A nanobody against an LtfC/p132/Gp6 beta-sandwich protein

The target was the LtfC/p132/Gp6 beta-sandwich domain-containing protein from Veillonella, possibly just one domain of it.

Target sequence: MKEYDFNLHIGQDYGLTYVIEGGGPYDGCTAIMKIRRKPDTVAILTVDGVIEGNRITFRINGNDTVNKVDAKDVHQYDAFIYNDEHSIKLGFGEVNIIQDIARH

Starting nanobody, numbered sequentially like the target rather than by an antibody scheme: QVQLQESGGGLVQPGGSLRLSCAASGDVSKIIFLGWYRQSPGKQRELVATITRSGSADHVYSVKGRFTISRENAKNAWYLQMNSLKPEDTGVYYCHADLGREPDSWGQGTQVTVSS

In silico complex, binder last:
């Protein structure tokens, strides 16, 4: 698994792609990313991943971030792919929440 | 629903060892990943190690070679063997189960203190 921190601008779309080394295709698996304010809290965003061979892409919809994330907190995420028999943790890290004032 | 209970924490000297245990009950077949997290004073809870459904283990760099996550399939039990303990390993250790789209399950934590 890979530790990777990223910035999330409130209201702006963001994409993250994982490539599983030596693996694929993973058709029929579930790919999910969970974002939370603190490690011990429920996920405030759950993002479905798109699986294309050994590539898994998560697209965070900027509209889903409005009123759910807080620029005063450093958020955390993890991402994984699984089926009934197997699971792979793709990555984890911190999400820095950025409120852009001059978007209008 | 999945319930988790940790045990095995304590006070040890630097260089010592501890073995943490996590017992799972309830709908244990829903567990996608099981892991150990720790929380040092004044910090957020952080990942230490995970184990997949297929039994593949991963450890964060700071504990690699010193800690080993494992599981005992017959007992729905997971372990963290902690060797060569350092003062920076001090914290509360939590067992964690990822249940996919369902809310995560956490144990209540067990204290590990490494002090000379």
């Amino acid at each position: 698994m890979k530790e990777y921190d990223f910035n999330l601008h409130i209201g702006q779309d963001y994409g993250l792609t994982y490539v599983i080394e030596g693996g694929g295709p993973y058709d029929g698996c579930t790919a999910i990313m969970k974002i939370r304010r603190k490690p011990d809290t429920v996920a405030i965003l759950t993002v479905d991943g798109v699986i294309e061979g050994n590539r898994i892409t998560f697209r965070i919809n900027g509209n889903d971030t409005v009123n759910k994330v807080d620029a005063k907190d450093v958020h955390q995420y993890d991402a994984f792919i699984y089926n009934d028999e197997h699971s792979i943790k793709l990555g984890f890290g911190e999400v820095n929440i950025i409120q852009d004032i001059a978007r209008h | 629903q999945v319930q988790l209970q940790e045990s095995g924490g304590g006070l040890v000297q630097p260089g010592g060892s501890l073995r943490l245990s996590c017992a799972a009950s309830g709908d244990v077949s829903k567990i996608i990943f099981l892991g150990w997290y720790r929380q040092s004073p004044g910090k957020q809870r952080e990942l230490v190690a995970t184990i997949t459904r297929s039994g593949s283990a991963d450890h964060v760099y700071s504990v690699k070679g010193r800690f080993t996550i494992s599981r005992e399939n017959a007992k729905n039990a997971w372990y963290l063997q902690m060797n060569s303990l350092k003062p920076e390993d001090t914290g509360v250790y939590y067992c964690h189960a990822d249940l996919g789209r369902e809310p995560d399950s956490w144990g209540q934590g067990t204290q590990v203190t490494v002090s000379s």

All the structures and effects below are predictions from a model, and none has been checked by experiment.

1. The variant was F33N/G100E. In the binder's CDR1, Phe33 had rested against target Phe80, Ser87, Ile88 and Lys89, while Gly100 in CDR3 made a backbone hydrogen bond to target Lys34. The predicted verdict was that the pair strongly destabilized binding. The nanobody could no longer be placed reliably. Asparagine offers little of a ring's nonpolar surface, and glutamate may have crowded the loop, so either swap could have been responsible.

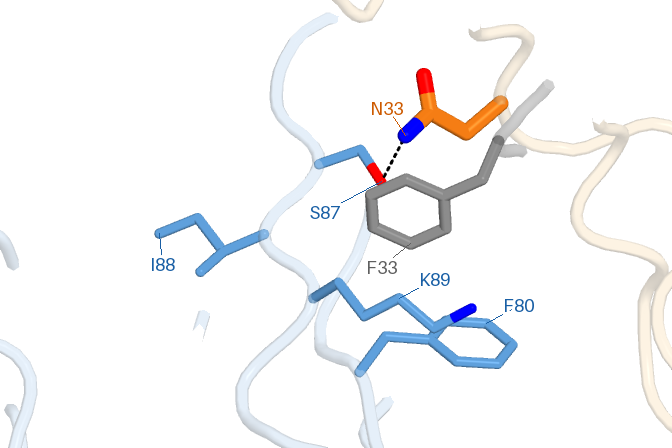
F33N with target Phe80, Ser87, Ile88 and Lys89, showing the old side chain in gray, the new one in orange and the target's residues in blue. These views use one predicted model apiece and draw its polar contacts as dashes; a bond that most other predictions lack is treated as absent in the text.

2. F33G/T50V removed the same binder ring and replaced CDR2's Thr50, which only grazed target Met1 and Lys89. Here the swaps lowered predicted binding sharply, leaving no dependable docking arrangement. Valine keeps threonine's shape but lacks its hydroxyl, whereas glycine deletes a whole side chain. I suspected the missing ring more, though the two were not separated.

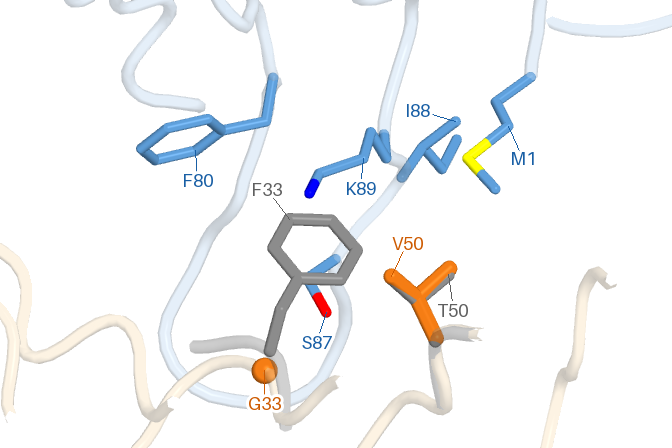
F33G/T50V laid onto the earlier design's pose, with target Met1, Phe80, Ser87, Ile88 and Lys89.

3. G100P/D104W changed two CDR3 residues facing target Lys34: Gly100, bonded through its backbone, and Asp104, which formed salt bridges with both that lysine and target Arg36. With these introduced, the modelled verdict for binding was severe impairment. The position of the binder became uncertain. Proline restricts the backbone and tryptophan cannot pair with a positive charge, so both ways of holding the lysine were plausibly compromised.

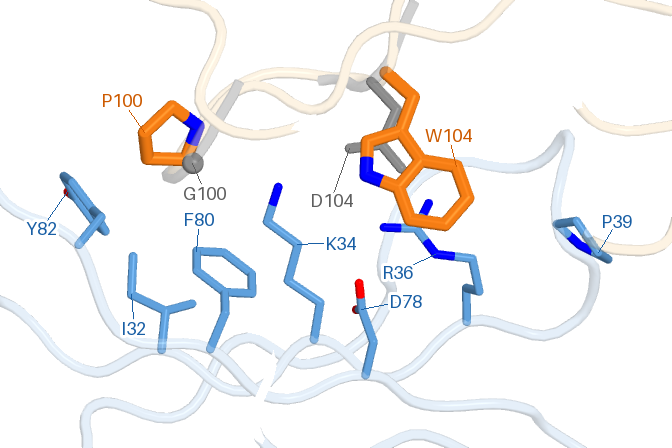
G100P/D104W with target residues including Lys34, Arg36, Asp78 and Phe80.

4. F33I/R53K altered the binder's Phe33, beside target Phe80, along with Arg53 in CDR2. That arginine had lain along target Glu85, His86 and Ser87, hydrogen bonding to the Asn83 backbone and, through its own backbone, to Ser87. Summed up briefly, the prediction was much worse. No trustworthy complex emerged, although both swaps look conservative. Hydrophobicity and charge were preserved, which suggested that the flat ring, the guanidinium group or both mattered in their own right.

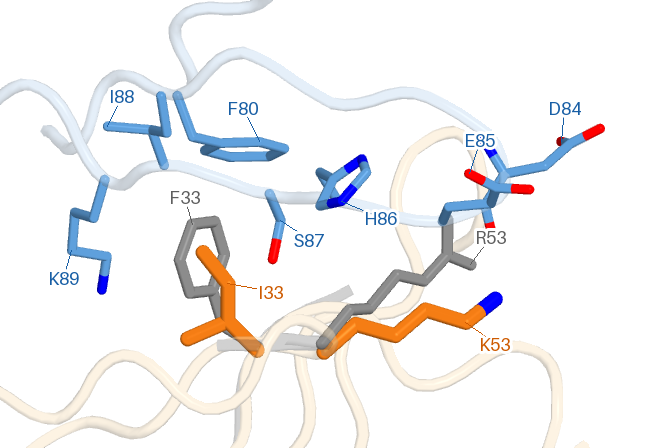
F33I/R53K laid onto the earlier design's pose, with target Phe80 and Asp84 through Lys89.

5. In I32S/E102L, the binder's Ile32 in CDR1 had nestled against target Phe80 and Tyr82, with a backbone hydrogen bond to Ser87. Glu102 in CDR3 had only brushed target Lys34. The thing to note was that predicted binding went far down, with no convincing placement. Serine probably covered the aromatic pair poorly, and leucine also removed a negative charge near the lysine.

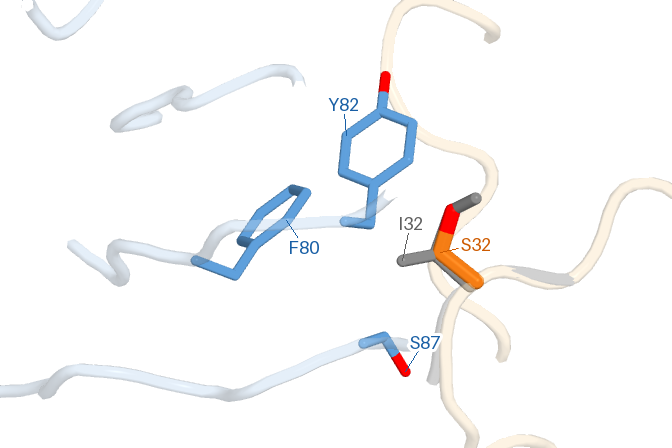
I32S laid onto the earlier design's pose, with target Phe80, Tyr82 and Ser87.

6. I32D/S56R again replaced the binder isoleucine lying on target Phe80 and Tyr82, together with CDR2's Ser56, which had no consistent contact. Introducing the pair greatly lowered the binder's predicted affinity for the target. The model could not settle on a complex. Burying a carboxylate against aromatic rings is costly, making Asp32 the likelier culprit, though Arg56 was not tested alone.

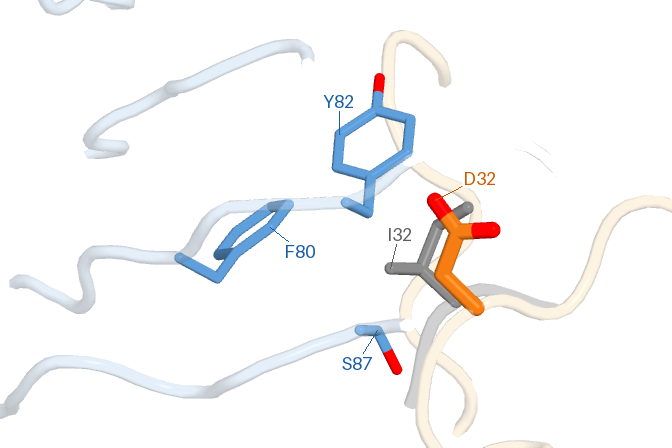
I32D laid onto the earlier design's pose, with target Phe80, Tyr82 and Ser87.

7. S56K/D98F changed the binder's unengaged Ser56 and its CDR3 residue Asp98. The aspartate had formed a salt bridge with target Lys34, but also sat against Phe80 and near the like charge of Asp78. The predicted verdict was stabilizing for binding, and the variant became the running best. Phe98 settled against target Ile32 and Tyr82, while Lys56 merely skimmed target Glu85 and His86. The pose shifted: binder Phe33 reached target Tyr82, Leu47 reached Lys89, and Thr50 hydrogen bonded to Ser87. In exchange, binder Ile32 gave up target Phe80 and Ser87, and Phe33 left Ile88. Covering nonpolar surface while relieving repulsion probably outweighed the lost salt bridge, although the lysine may have contributed too.

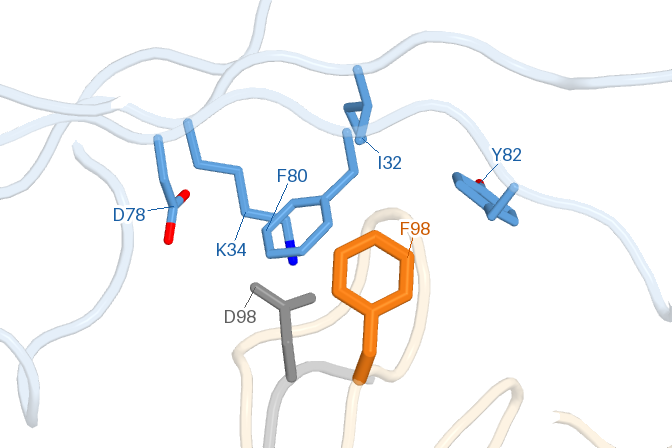
D98F with target Ile32, Lys34, Asp78, Phe80 and Tyr82.

8. G100R/D104K was made with S56K/D98F carried forward. Binder Gly100 still bonded to target Lys34 through its backbone, and Asp104 paired with that lysine while lying near target Asp78. Here the swaps cut predicted binding heavily, and no reliable pose remained. Any relief of repulsion from Asp78 was apparently not enough, perhaps because both new side chains brought positive charge toward Lys34.

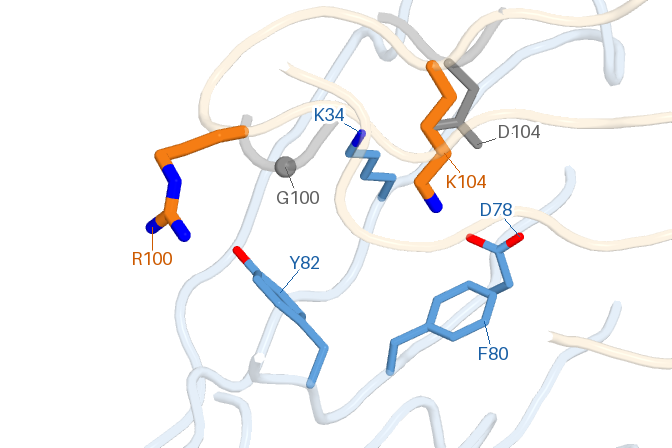
G100R/D104K laid onto the earlier design's pose, with target Lys34, Asp78, Phe80 and Tyr82.

9. G100Y/E102T replaced two CDR3 residues whose backbones, in the running best, both hydrogen bonded to target Lys34. Once these were introduced, the computed verdict for binding was major impairment. The binder could not be docked with any certainty. Backbone bonds can survive a swap only if the loop keeps its shape, and this loop may have needed glycine's small size or flexibility. That would fit the glutamate, proline and arginine variants too, though each carried a second swap.

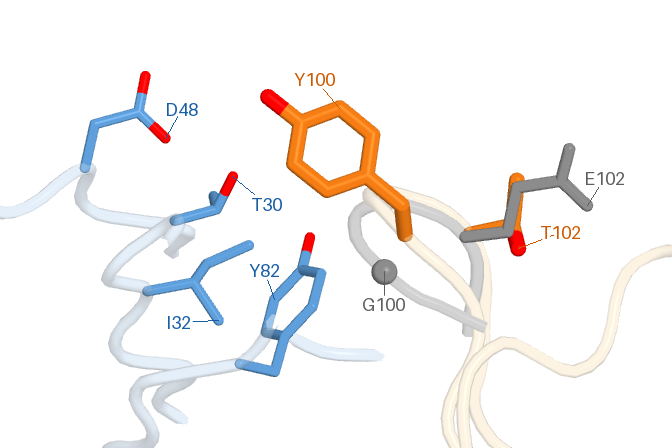
G100Y/E102T with target Thr30, Ile32, Asp48 and Tyr82.

10. F98N/D104P exchanged the binder ring lying on target Ile32 and Tyr82, and the aspartate paired with target Lys34. In short, the prediction was far worse than for the running best. There was no credible complex to inspect. Asparagine presumably left the nonpolar patch less well covered, while proline removed the charge and could have bent CDR3.

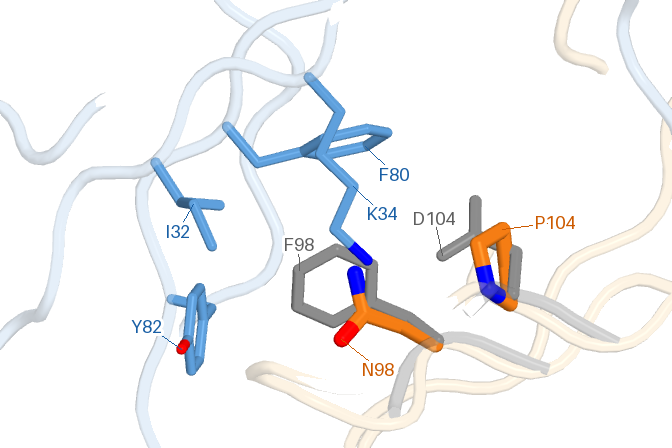
F98N/D104P laid onto the earlier design's pose, with target Ile32, Lys34, Phe80 and Tyr82.

11. L34V/L99F changed the binder's Leu34 in CDR1 and Leu99 in CDR3, neither of which had a lasting contact with the target. Notably, predicted binding went up, and this became the running best. The new residues stayed out of the interface as well. Elsewhere, binder Arg101 came to lie on target Ile32, and binder Ser54 lost a hydrogen bond to target Glu85. These contacts did not really explain the gain. Altered packing within the nanobody may have positioned the loops better, through either swap or both.

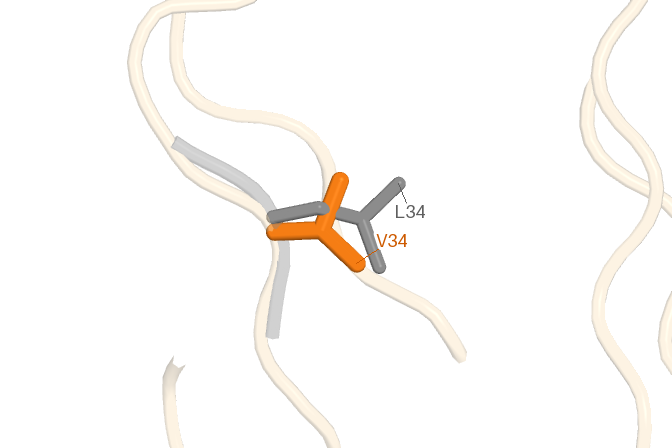
L34V, with no target residue close enough to be drawn.

12. R53Y/R101I was built on the running best, now carrying S56K/D98F and L34V/L99F. Binder Arg53 had a salt bridge with target Asp84, and Arg101 had one with target Asp48 while leaning on target Ile32. Introducing the swaps lowered predicted affinity by a wide margin. Tyr53 found no stable partner, and Ile101 touched target Ile32 and Thr46. Binder Gln44, Arg45 and Thr52 also lost their packing against target Gln76, Pro39 and Glu85, respectively. The nonpolar contact at position 101 apparently could not repay the lost charge pairs.

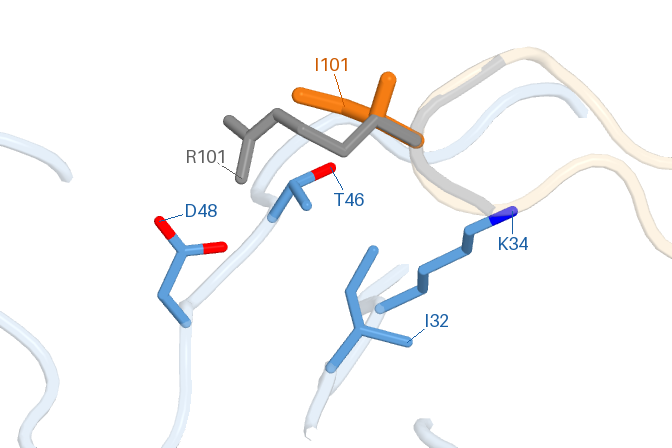
R101I with target Ile32, Lys34, Thr46 and Asp48.

13. R53I/S54D changed neighboring CDR2 residues that both held target Asp84, Arg53 by its salt bridge and Ser54 by side-chain and backbone hydrogen bonds to the aspartate's backbone. The modelled verdict was strongly destabilizing for binding. Ile53 made no persistent contact, and Asp54 bonded to target His86 instead. Binder Thr52 came away from target Glu85 and His86, and Gln44 from Gln76, although framework Trp106 gained target Asp40. Trading a positive charge for a negative one probably suited this acidic target loop badly.

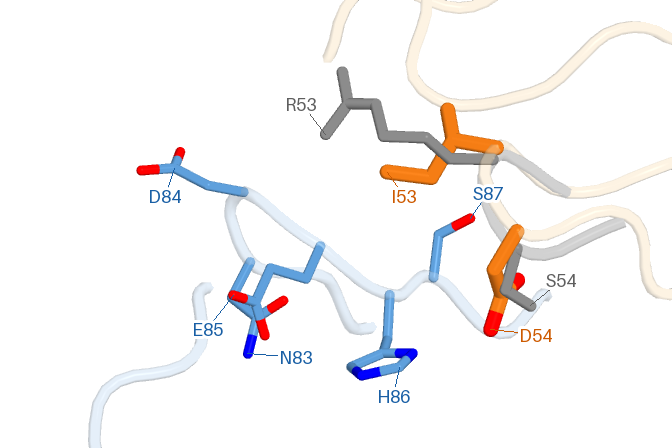
R53I/S54D with target Asn83 through Ser87, the old binder laid onto the new pose.

14. F33Y/R53Y added a hydroxyl to the binder ring touching target Phe80, Tyr82 and Ser87, and replaced the arginine paired with target Asp84. Here predicted binding fell steeply, and the pose was left unresolved. R53Y had already appeared in a much weaker prediction, so losing the arginine might have sufficed. Whether position 33 could accept tyrosine remained open.

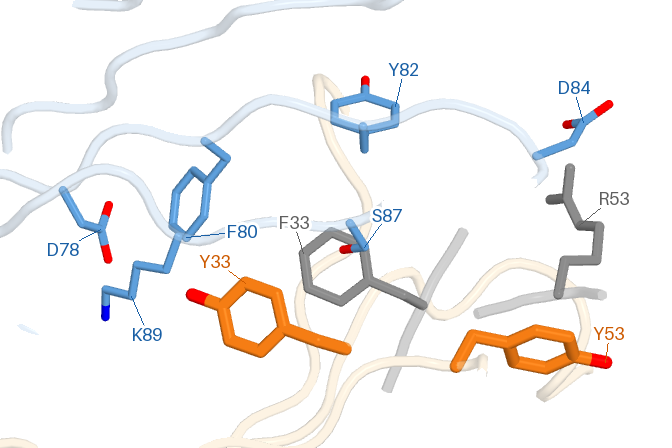
F33Y/R53Y with target residues including Phe80, Tyr82, Asp84 and Ser87.

15. R53P/R101V replaced the binder arginines that reached target Asp84 and, at position 101, target Asp48 and Ile32. With these swaps in place, the expected verdict for binding was severe impairment. No docking arrangement could be trusted. Neither new residue can form a salt bridge, and proline may also have distorted CDR2.

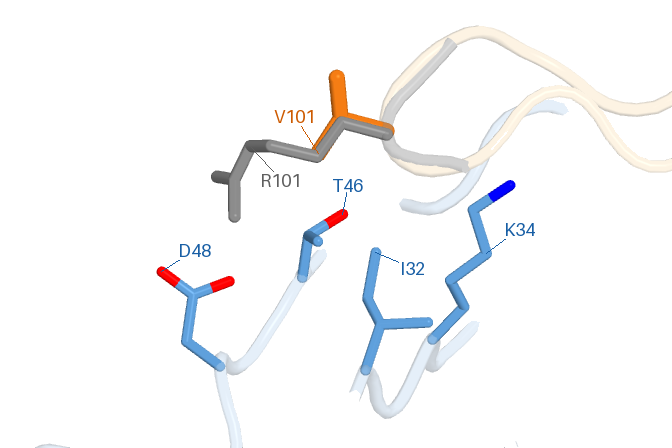
R101V with target Ile32, Lys34, Thr46 and Asp48.

16. F98E/D104H changed binder Phe98, by then against target Ile32, Phe80 and Tyr82, and Asp104, which bridged target Lys34 and Arg36 near Asp78. If I had to sum up the prediction, it would be much worse. Glu98 paired with Lys34 and still touched Phe80, but sat close to Asp78, much like the original aspartate. His104 lay against Arg36 and hydrogen bonded to it and to the target's Thr41 backbone. Binder Trp106 gained target Asp40, while CDR2 lost hydrogen bonds to target Asp84 and Ser87. The new polar contacts seemed poor substitutes for the ring and the well-placed carboxylate.

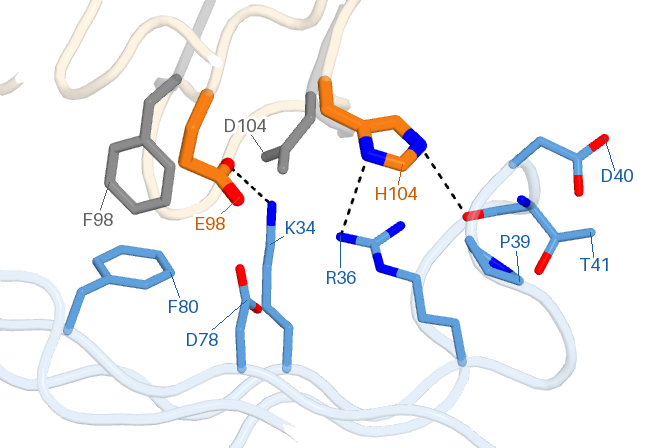
F98E/D104H with target residues including Lys34, Arg36, Asp78 and Phe80.

17. F98Y/D104N made gentler changes to the binder ring on target Ile32, Phe80 and Tyr82 and to the carboxylate on target Lys34 and Arg36. The point to note was a large drop in predicted binding. Tyr98 kept the aromatic pair but lost target Ile32, and Asn104 made only a hydrogen bond to Lys34. Binder Ser54 regained target Glu85, but framework Gln44, Arg45 and Leu47 lost packing against target Gln76, Pro39 and Met1. Losing the charge at 104 was a plausible cause, common to every swap there, though tyrosine's hydroxyl could also have hurt.

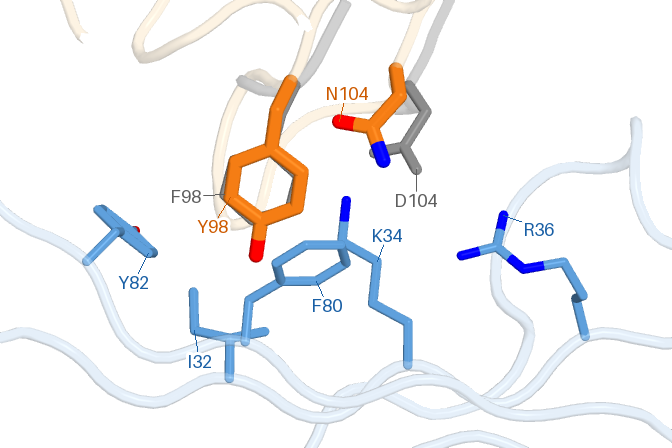
F98Y/D104N with target Ile32, Lys34, Arg36, Phe80 and Tyr82.

18. T52Y/S54A replaced two small CDR2 residues that hydrogen bonded to the backbone of target Asp84, with Thr52 also lying along target Glu85, His86 and Ser87. Introducing them greatly reduced predicted affinity. Tyr52 spread across Asp84 through Ser87 and bonded to Ser87, while Ala54 kept the backbone-to-backbone bond and touched Asp84 and Glu85. However, both hydroxyl bonds to Asp84 were gone, binder Phe33 lost target Phe80 and Tyr82, and Gln44 lost Gln76. The bulkier residue may have gained local contact by levering CDR1 off the aromatic patch.

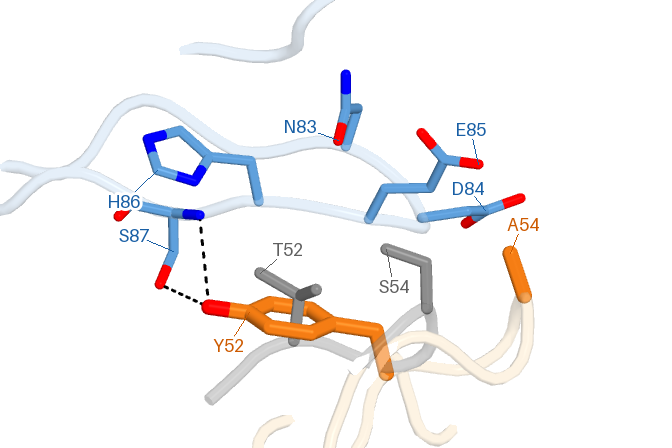
T52Y/S54A with target Asn83 through Ser87.

The best design overall was variant 11, carrying L34V/S56K/D98F/L99F. It was predicted to bind far better than the starting nanobody, with moderate confidence in the modelled interface.

Final sequence: QVQLQESGGGLVQPGGSLRLSCAASGDVSKIIFVGWYRQSPGKQRELVATITRSGKADHVYSVKGRFTISRENAKNAWYLQMNSLKPEDTGVYYCHAFFGREPDSWGQGTQVTVSS

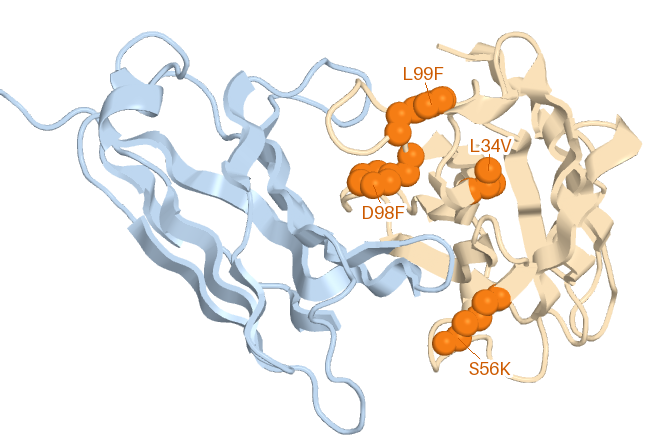
The whole final complex, with the target in pale blue, the binder in pale orange and the side chains that differ from the start as orange spheres.

Because the swaps always came in pairs, the preferences of single positions are inferences. The predictions favor nonpolar cover for the target's Ile32, Phe80 and Tyr82, supplied by binder Phe33 and Phe98 with Ile32 alongside. Around that patch they favor matched charges: binder Asp104 against target Lys34 and Arg36, Arg101 against Asp48, and Arg53 against Asp84. They also favor glycine at binder position 100, where its backbone and that of Glu102 meet target Lys34, and small hydroxyl-bearing residues at 50, 52 and 54 for bonding to target Ser87 and the Asp84 backbone. The framework completes the modelled interface, notably through binder Arg45 on target Asp40, though those positions were never varied.

The predictions argue against small or polar residues on the aromatic patch, an acid at binder position 98 beside target Asp78, loss of the charges at 53, 101 or 104, and bulk at 52 or 100. Even conservative-looking pairs of swaps at contact positions fared badly, whereas both predicted gains changed at least one residue that had not been touching the target.